The binder covered a patch of a putative nitrogen fixation-like protein from Magnetofaba australis where a β-strand runs beside a helix. The strand offered a row of valines and backbone groups available for hydrogen bonding, while the helix and the loop leading into it mixed leucines with acidic side chains. The binder was a 123-residue nanobody, numbered here sequentially along its chain.

The target's sequence: MIFLTESRYTPQERKSMKVAITSQNRKSVTQHAGKCRNYWLYTVEAGVVVNKELLELPMGQAFHDWPHGQPHPIDGVDLYITASVGQGLRNRLAQNGTHVVITEQTDLELALEEGLASLAAE

The starting nanobody: QVQLQESGGGLVQAGGSLRLSCAASERNRRIRARGWFRQAPGREREFLAQINLESGSTYYAESVKDRTTISRDNAKNTVYLEMNNLNADDTGIYFCAASYLSRTKFEDVWKYWGQGTQVTVSS

Every structure and outcome below is a computer prediction, and none of the binding was measured.

Most of the starting interface came from the nanobody's CDR3 loop. Its residues 103 to 106 followed the target strand from V48 to K52, with R103, T104 and K105 hydrogen bonding to the backbone of target V49. The binder's L101 lay between that valine and the helix, while its Y100, S102 and K111 addressed the acidic side of the site, formed by target D107, E109 and E113. From the other loops, R30 and R32 touched the helix and Y59 touched the strand. Each mutant was compared with the template, meaning the best design up to that point.

The first mutant combined L101F and T104I in CDR3 and was predicted to bind far worse. In the template, L101 nestled among target V49, E109, L112 and E113, and T104 hydrogen bonded to the backbone of V49. Phenylalanine may have been too bulky for the leucine's space, and isoleucine has no hydroxyl to offer the strand. The mutant could not be placed reliably on the target, so neither idea could be checked.

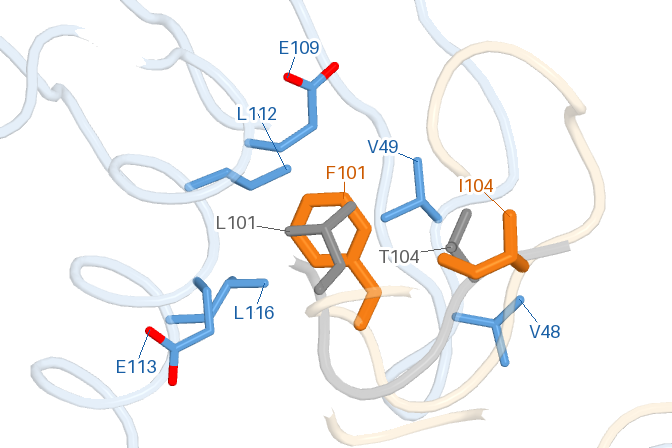
L101F and T104I near target V49, E109, L112 and E113, with old side chains in gray, new ones in orange and target residues in blue. Here and below, any dashes link polar atoms that lie close in one sampled model; the text follows the consensus of the predictions, so the two can differ.

L101K with T104N was also expected to be a much weaker binder, and its position on the target was uncertain. Lysine might seem a good partner for the target's glutamates, but it would also bring a charge up against V49 and L112. Asparagine can form hydrogen bonds, though with a different reach from threonine. Either substitution could have been responsible.

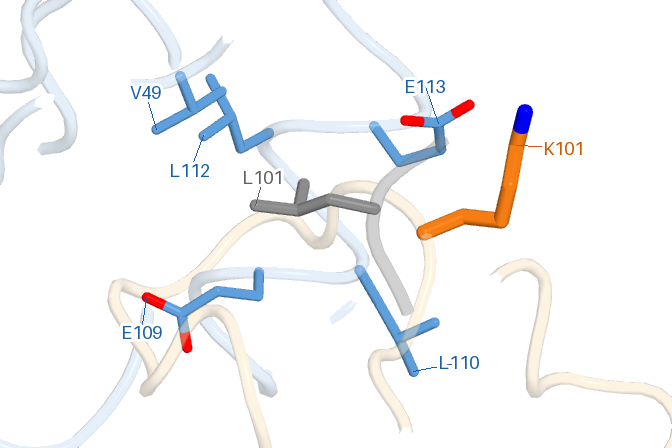
L101K, laid onto the template's pose, beside target V49, E109, L112 and E113.

Y59Q, L101A, T104I and V109E together were predicted to diminish binding severely. No dependable binding arrangement emerged, leaving several possible causes. Alanine would fill little of the leucine's space, the hydroxyl at binder position 104 was again missing, and glutamine removed the ring that had rested on target V48. The new glutamate also replaced a valine lying against the target's own E109, where like charges could repel.

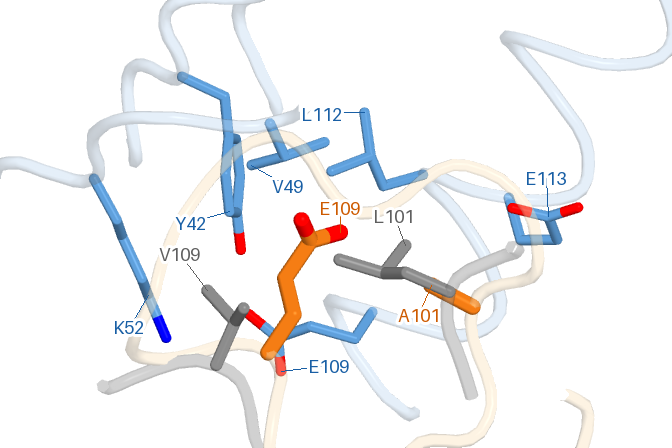
L101A and V109E, overlaid on the template's pose, with target Y42, V49, K52, E109 and L112.

On its own, V109L in CDR3 was predicted to be highly damaging. The valine had touched target K52 and E109, whereas the leucine reached Y42 and V49, kept E109 and left K52. Elsewhere, the binder's K105 lost its backbone hydrogen bond with target V49, and its K111 no longer lay as snugly against target E109. The longer side chain probably nudged the loop out of position, at a cost that its new contacts did not repay.

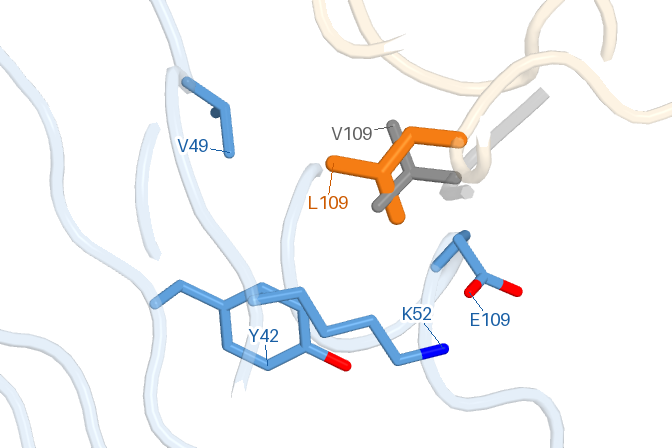
V109L among target Y42, V49, K52 and E109.

A mutant carrying Y100H and L101E was expected to bind much more weakly. The template's Y100 spread across target D107, E109 and L110, a surface that histidine would cover less fully. Glutamate at binder position 101 would place a negative charge among hydrophobic side chains and between two target glutamates. These remain chemical inferences, because the modelled complex was too uncertain to inspect.

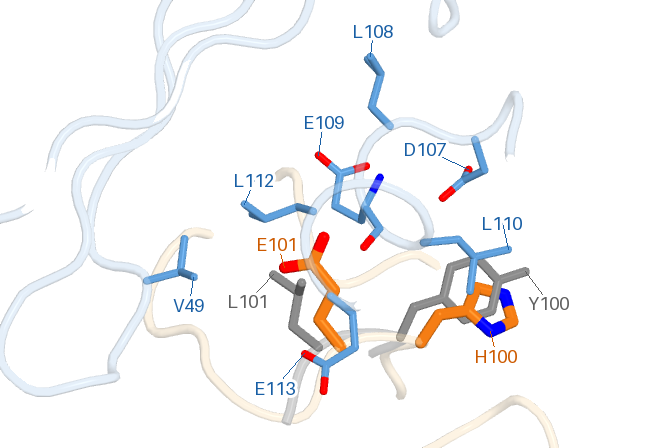
L101E and Y100H, superimposed on the template's pose, near target V49, D107, E109, L110 and E113.

Pairing Y59W in CDR2 with K111Q in CDR3 was predicted to cause a large drop in binding. Tryptophan kept the tyrosine's contact with target V48. Glutamine, however, traded the lysine's salt bridges with target D107 and E109 for a neutral hydrogen bond to E109, and the backbone bond between binder K105 and target V49 disappeared. Losing a positive charge beside these acids is a plausible cause, although the tryptophan may have contributed.

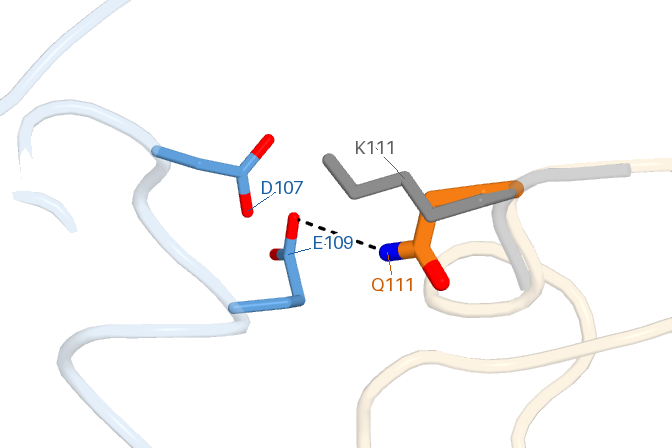
K111Q facing target D107 and E109.

The four CDR3 substitutions S102H, R103S, F106Y and V109T were predicted to be tolerated, leaving binding about the same. Histidine preserved the serine's hydrogen bonds to target E113, and the serine at 103 kept the backbone pairing with target V49. Tyrosine covered target V50, N51 and K52 as phenylalanine had. Threonine, close to valine in size, retained its neighbours and added target Y42, while binder K111 lost some contact with target E109. The main interactions survived, which may explain why so much change mattered so little. The starting design remained the template.

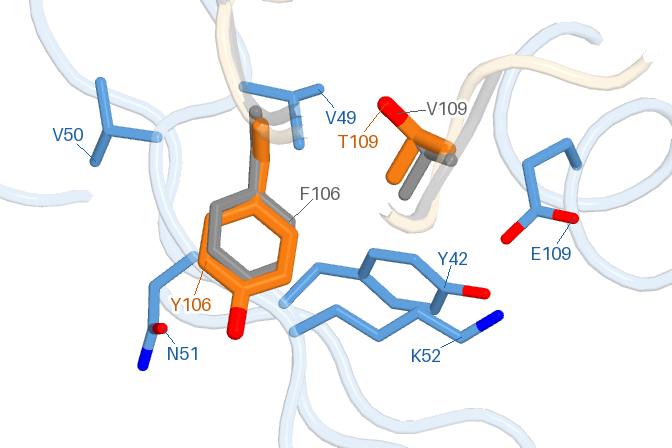
F106Y and V109T alongside target Y42, V50, N51, K52 and E109.

For R32D, Y100A, S102K and K111E in combination, the prediction was far worse binding. Two positive binder residues facing target acids became negative, at 32 near E113 and at 111 near D107 and E109. The mutant also gave up the ring of Y100 and the hydroxyl of S102. Charge repulsion seems a likely contributor, but without a trustworthy model of the complex, the effects could not be separated.

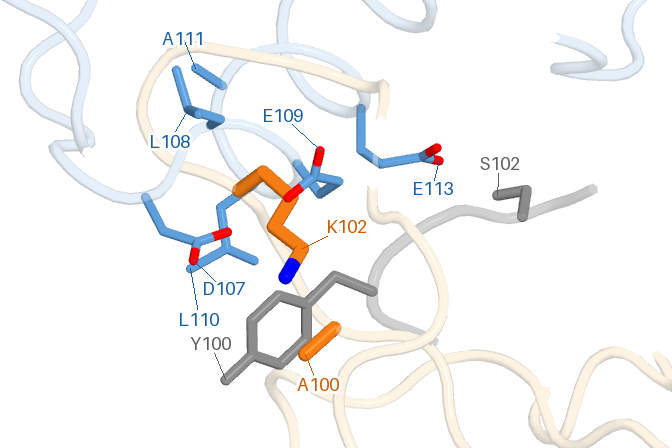
Y100A and S102K, placed on the template's pose, with target D107, E109, L110 and E113.

R32K, a single substitution in CDR1, was predicted to boost binding. Both arginine and lysine lay against target E113, and both carry a positive charge that suits an acidic neighbour. The contacts therefore did not explain the gain, though the slimmer tip of lysine may have been easier to accommodate. This mutant became the template.

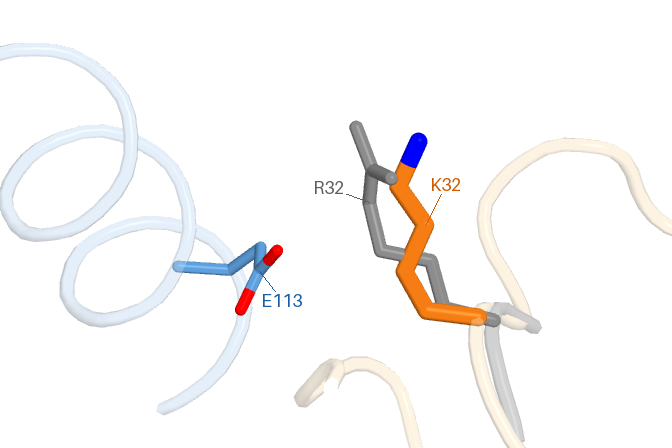
R32K next to target E113.

With R103T added in CDR3, the nanobody was expected to be a far weaker binder. Threonine kept the contact with target V48 and the backbone pairing with V49, but no longer reached G47. The disturbance spread through the binder: Y59 left V48, T104 lost its side-chain packing against V49, and K105 lost its backbone bond there. Since serine had been tolerated at 103 in an earlier combination, shortness alone is an unlikely explanation. Threonine's branch next to the backbone may have shifted the loop.

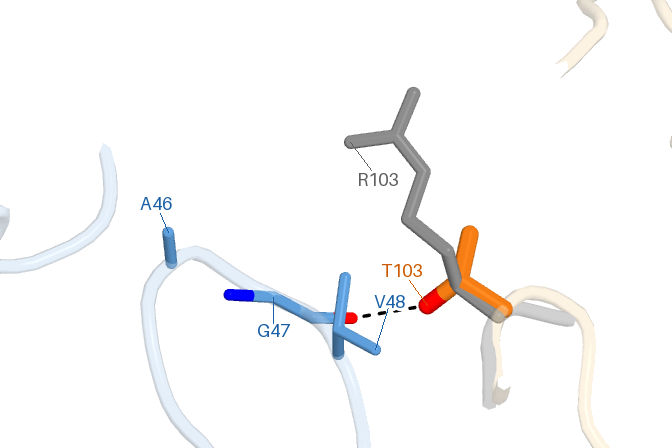
R103T beside target A46, G47 and V48.

K105T and F106H, neighbours in CDR3, were together predicted to be advantageous. Threonine dropped the lysine's contact with target V50 but held the backbone bond with V49, suggesting that the main chain mattered most at this position. Histidine covered target V50, N51 and K52 like the phenylalanine before it, and added a hydrogen bond to the backbone of V50. A polar ring plausibly suits this partly polar stretch, although the gain belonged to the pair. Both were carried forward alongside R32K.

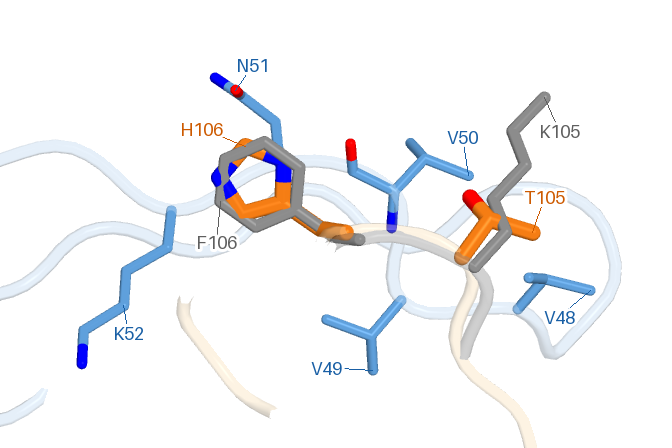
F106H and K105T along the target strand from V48 to K52.

The lone substitution Y100M was predicted to diminish binding sharply. Methionine still touched target E109 and L110 but missed D107, and the binder's K32 lost contact with target E113. A flexible chain apparently could not replace the broad, rigid tyrosine ring, which may also have helped position the neighbouring CDR1.

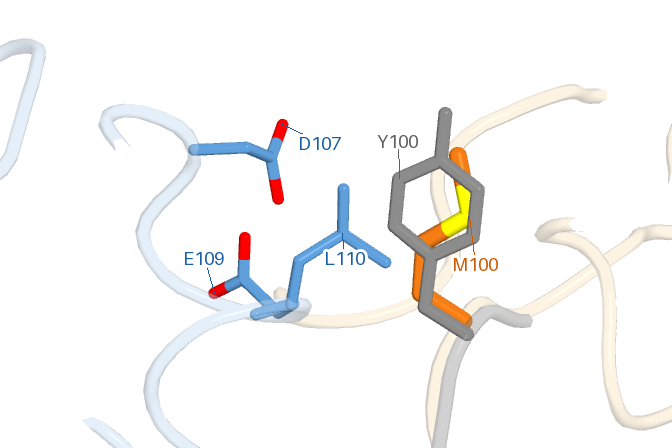
Y100M over target D107, E109 and L110.

A mutant with N28D in CDR1, E54K in CDR2, and S99T and V109A in CDR3 was predicted to bind better. The first three positions made no lasting contact with the target before or after. The valine had touched target Y42, K52 and E109, whereas alanine only grazed E109. Meanwhile, the backbone of binder D108 gained a hydrogen bond to target K52, and H106 lost its bond to the backbone of target V50. A smaller residue at 109 may have let the loop settle differently, consistent with leucine's poor showing, but indirect effects of the other substitutions were also possible. All four entered the template.

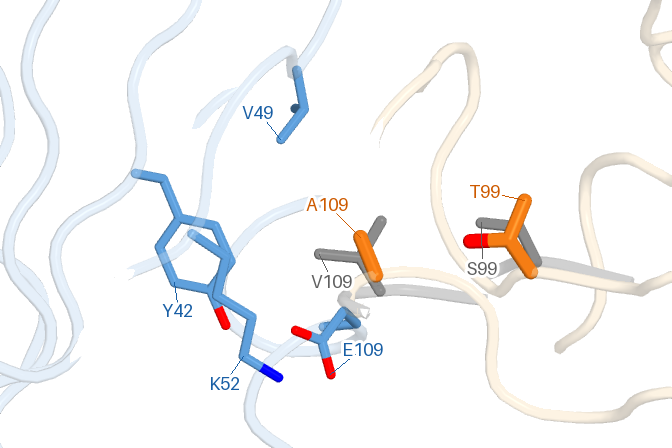
V109A and S99T with target Y42, V49, K52 and E109.

Combining L101M, R103Q, T105S and D108G in CDR3 was predicted to be very damaging. The backbone hydrogen bonds at binder positions 103, 105 and 108 all survived, and the visible change was that methionine stayed against the helix but lost target V49. Leucine's fit between strand and helix may have been important, and glycine may have loosened the loop, but the contacts only partly accounted for so large a decline.

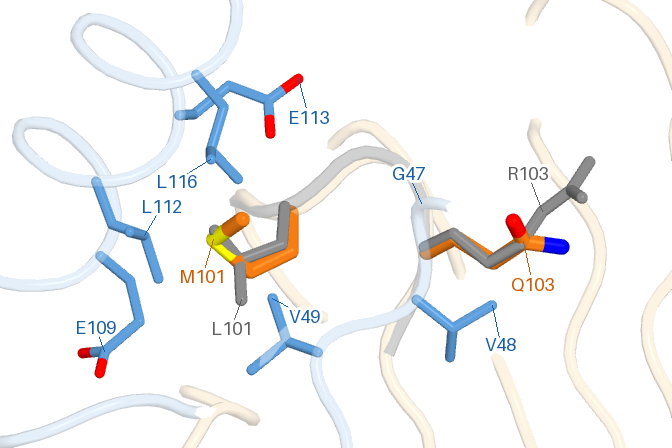
L101M and R103Q near target G47, V48, V49, E109, L112 and E113.

T104G alone was expected to give a much weaker binder. Threonine had both leaned on target V49 and hydrogen bonded to its backbone, while glycine merely brushed V48 and V49. This isolated the position, and suggested that threonine's combination of a hydroxyl and a small nonpolar surface helped fasten the loop to the strand.

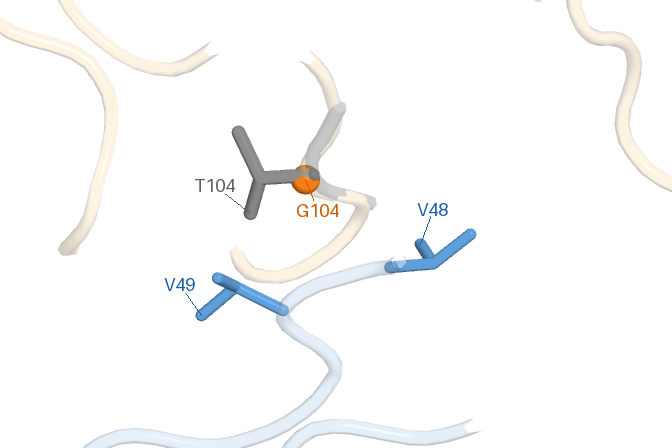
T104G against target V48 and V49.

R103S with T104H was predicted to bind far worse. Serine touched only target G47, losing the arginine's hold on V48 and V49. Histidine formed backbone bonds with G47 and V49 and lay against V48, in place of threonine's side-chain hydrogen bond. The binder gained some contacts, including a salt bridge from D108 to target K52, but L101 left V49, T105 lost its backbone bond there and H106 left V50. The loop seemed to have slipped along the strand, perhaps because of the histidine, since R103S had been tolerated with T104 in place.

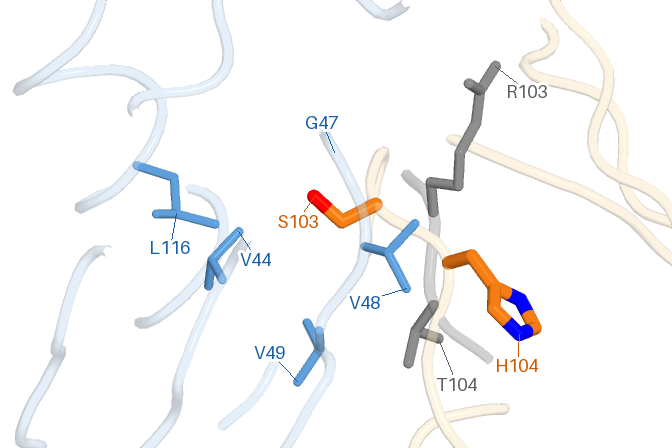
R103S and T104H near target V44, G47, V48 and V49.

The best design overall carried N28D, R32K, E54K, S99T, K105T, F106H and V109A, and was predicted to bind far better than the starting nanobody. Its interface was modelled with confidence, and its H106 was now hydrogen bonded to target N51.

Its sequence: QVQLQESGGGLVQAGGSLRLSCAASERDRRIKARGWFRQAPGREREFLAQINLKSGSTYYAESVKDRTTISRDNAKNTVYLEMNNLNADDTGIYFCAATYLSRTTHEDAWKYWGQGTQVTVSS

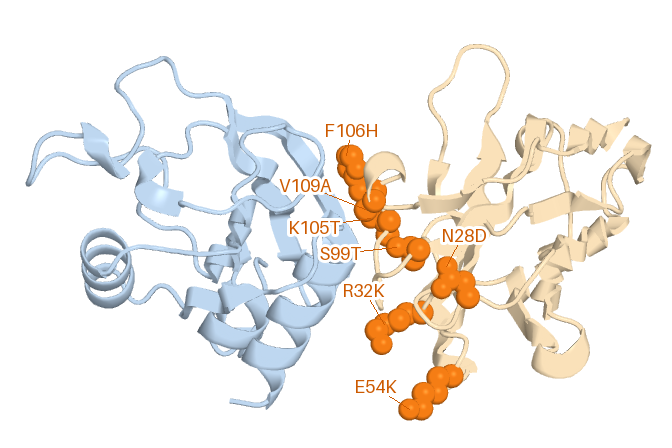
The whole final complex, with the target in pale blue, the binder in pale orange and side chains that differ from the start as orange spheres.

On this target, the predictions favor a CDR3 that keeps its backbone paired with the strand at V49, since every mutant seen to lose the bond from binder position 105 fared much worse. They favor threonine at binder position 104 and tyrosine at 100, each supported by a single substitution. Leucine at 101, spanning strand and helix, also looks worth keeping, though it was only ever changed alongside other residues.

On the acidic side, the predictions favor lysines at binder positions 32 and 111 and a hydrogen-bonding side chain at 102. Along the strand, they accept a shorter residue at 105, a ring at 106 that can be polar, and a small residue at 109. They argue against extra bulk at 109, threonine at 103 and, more tentatively, negative charges facing target D107, E109 and E113. New contacts did not make up for disturbing the loop's fit along the strand.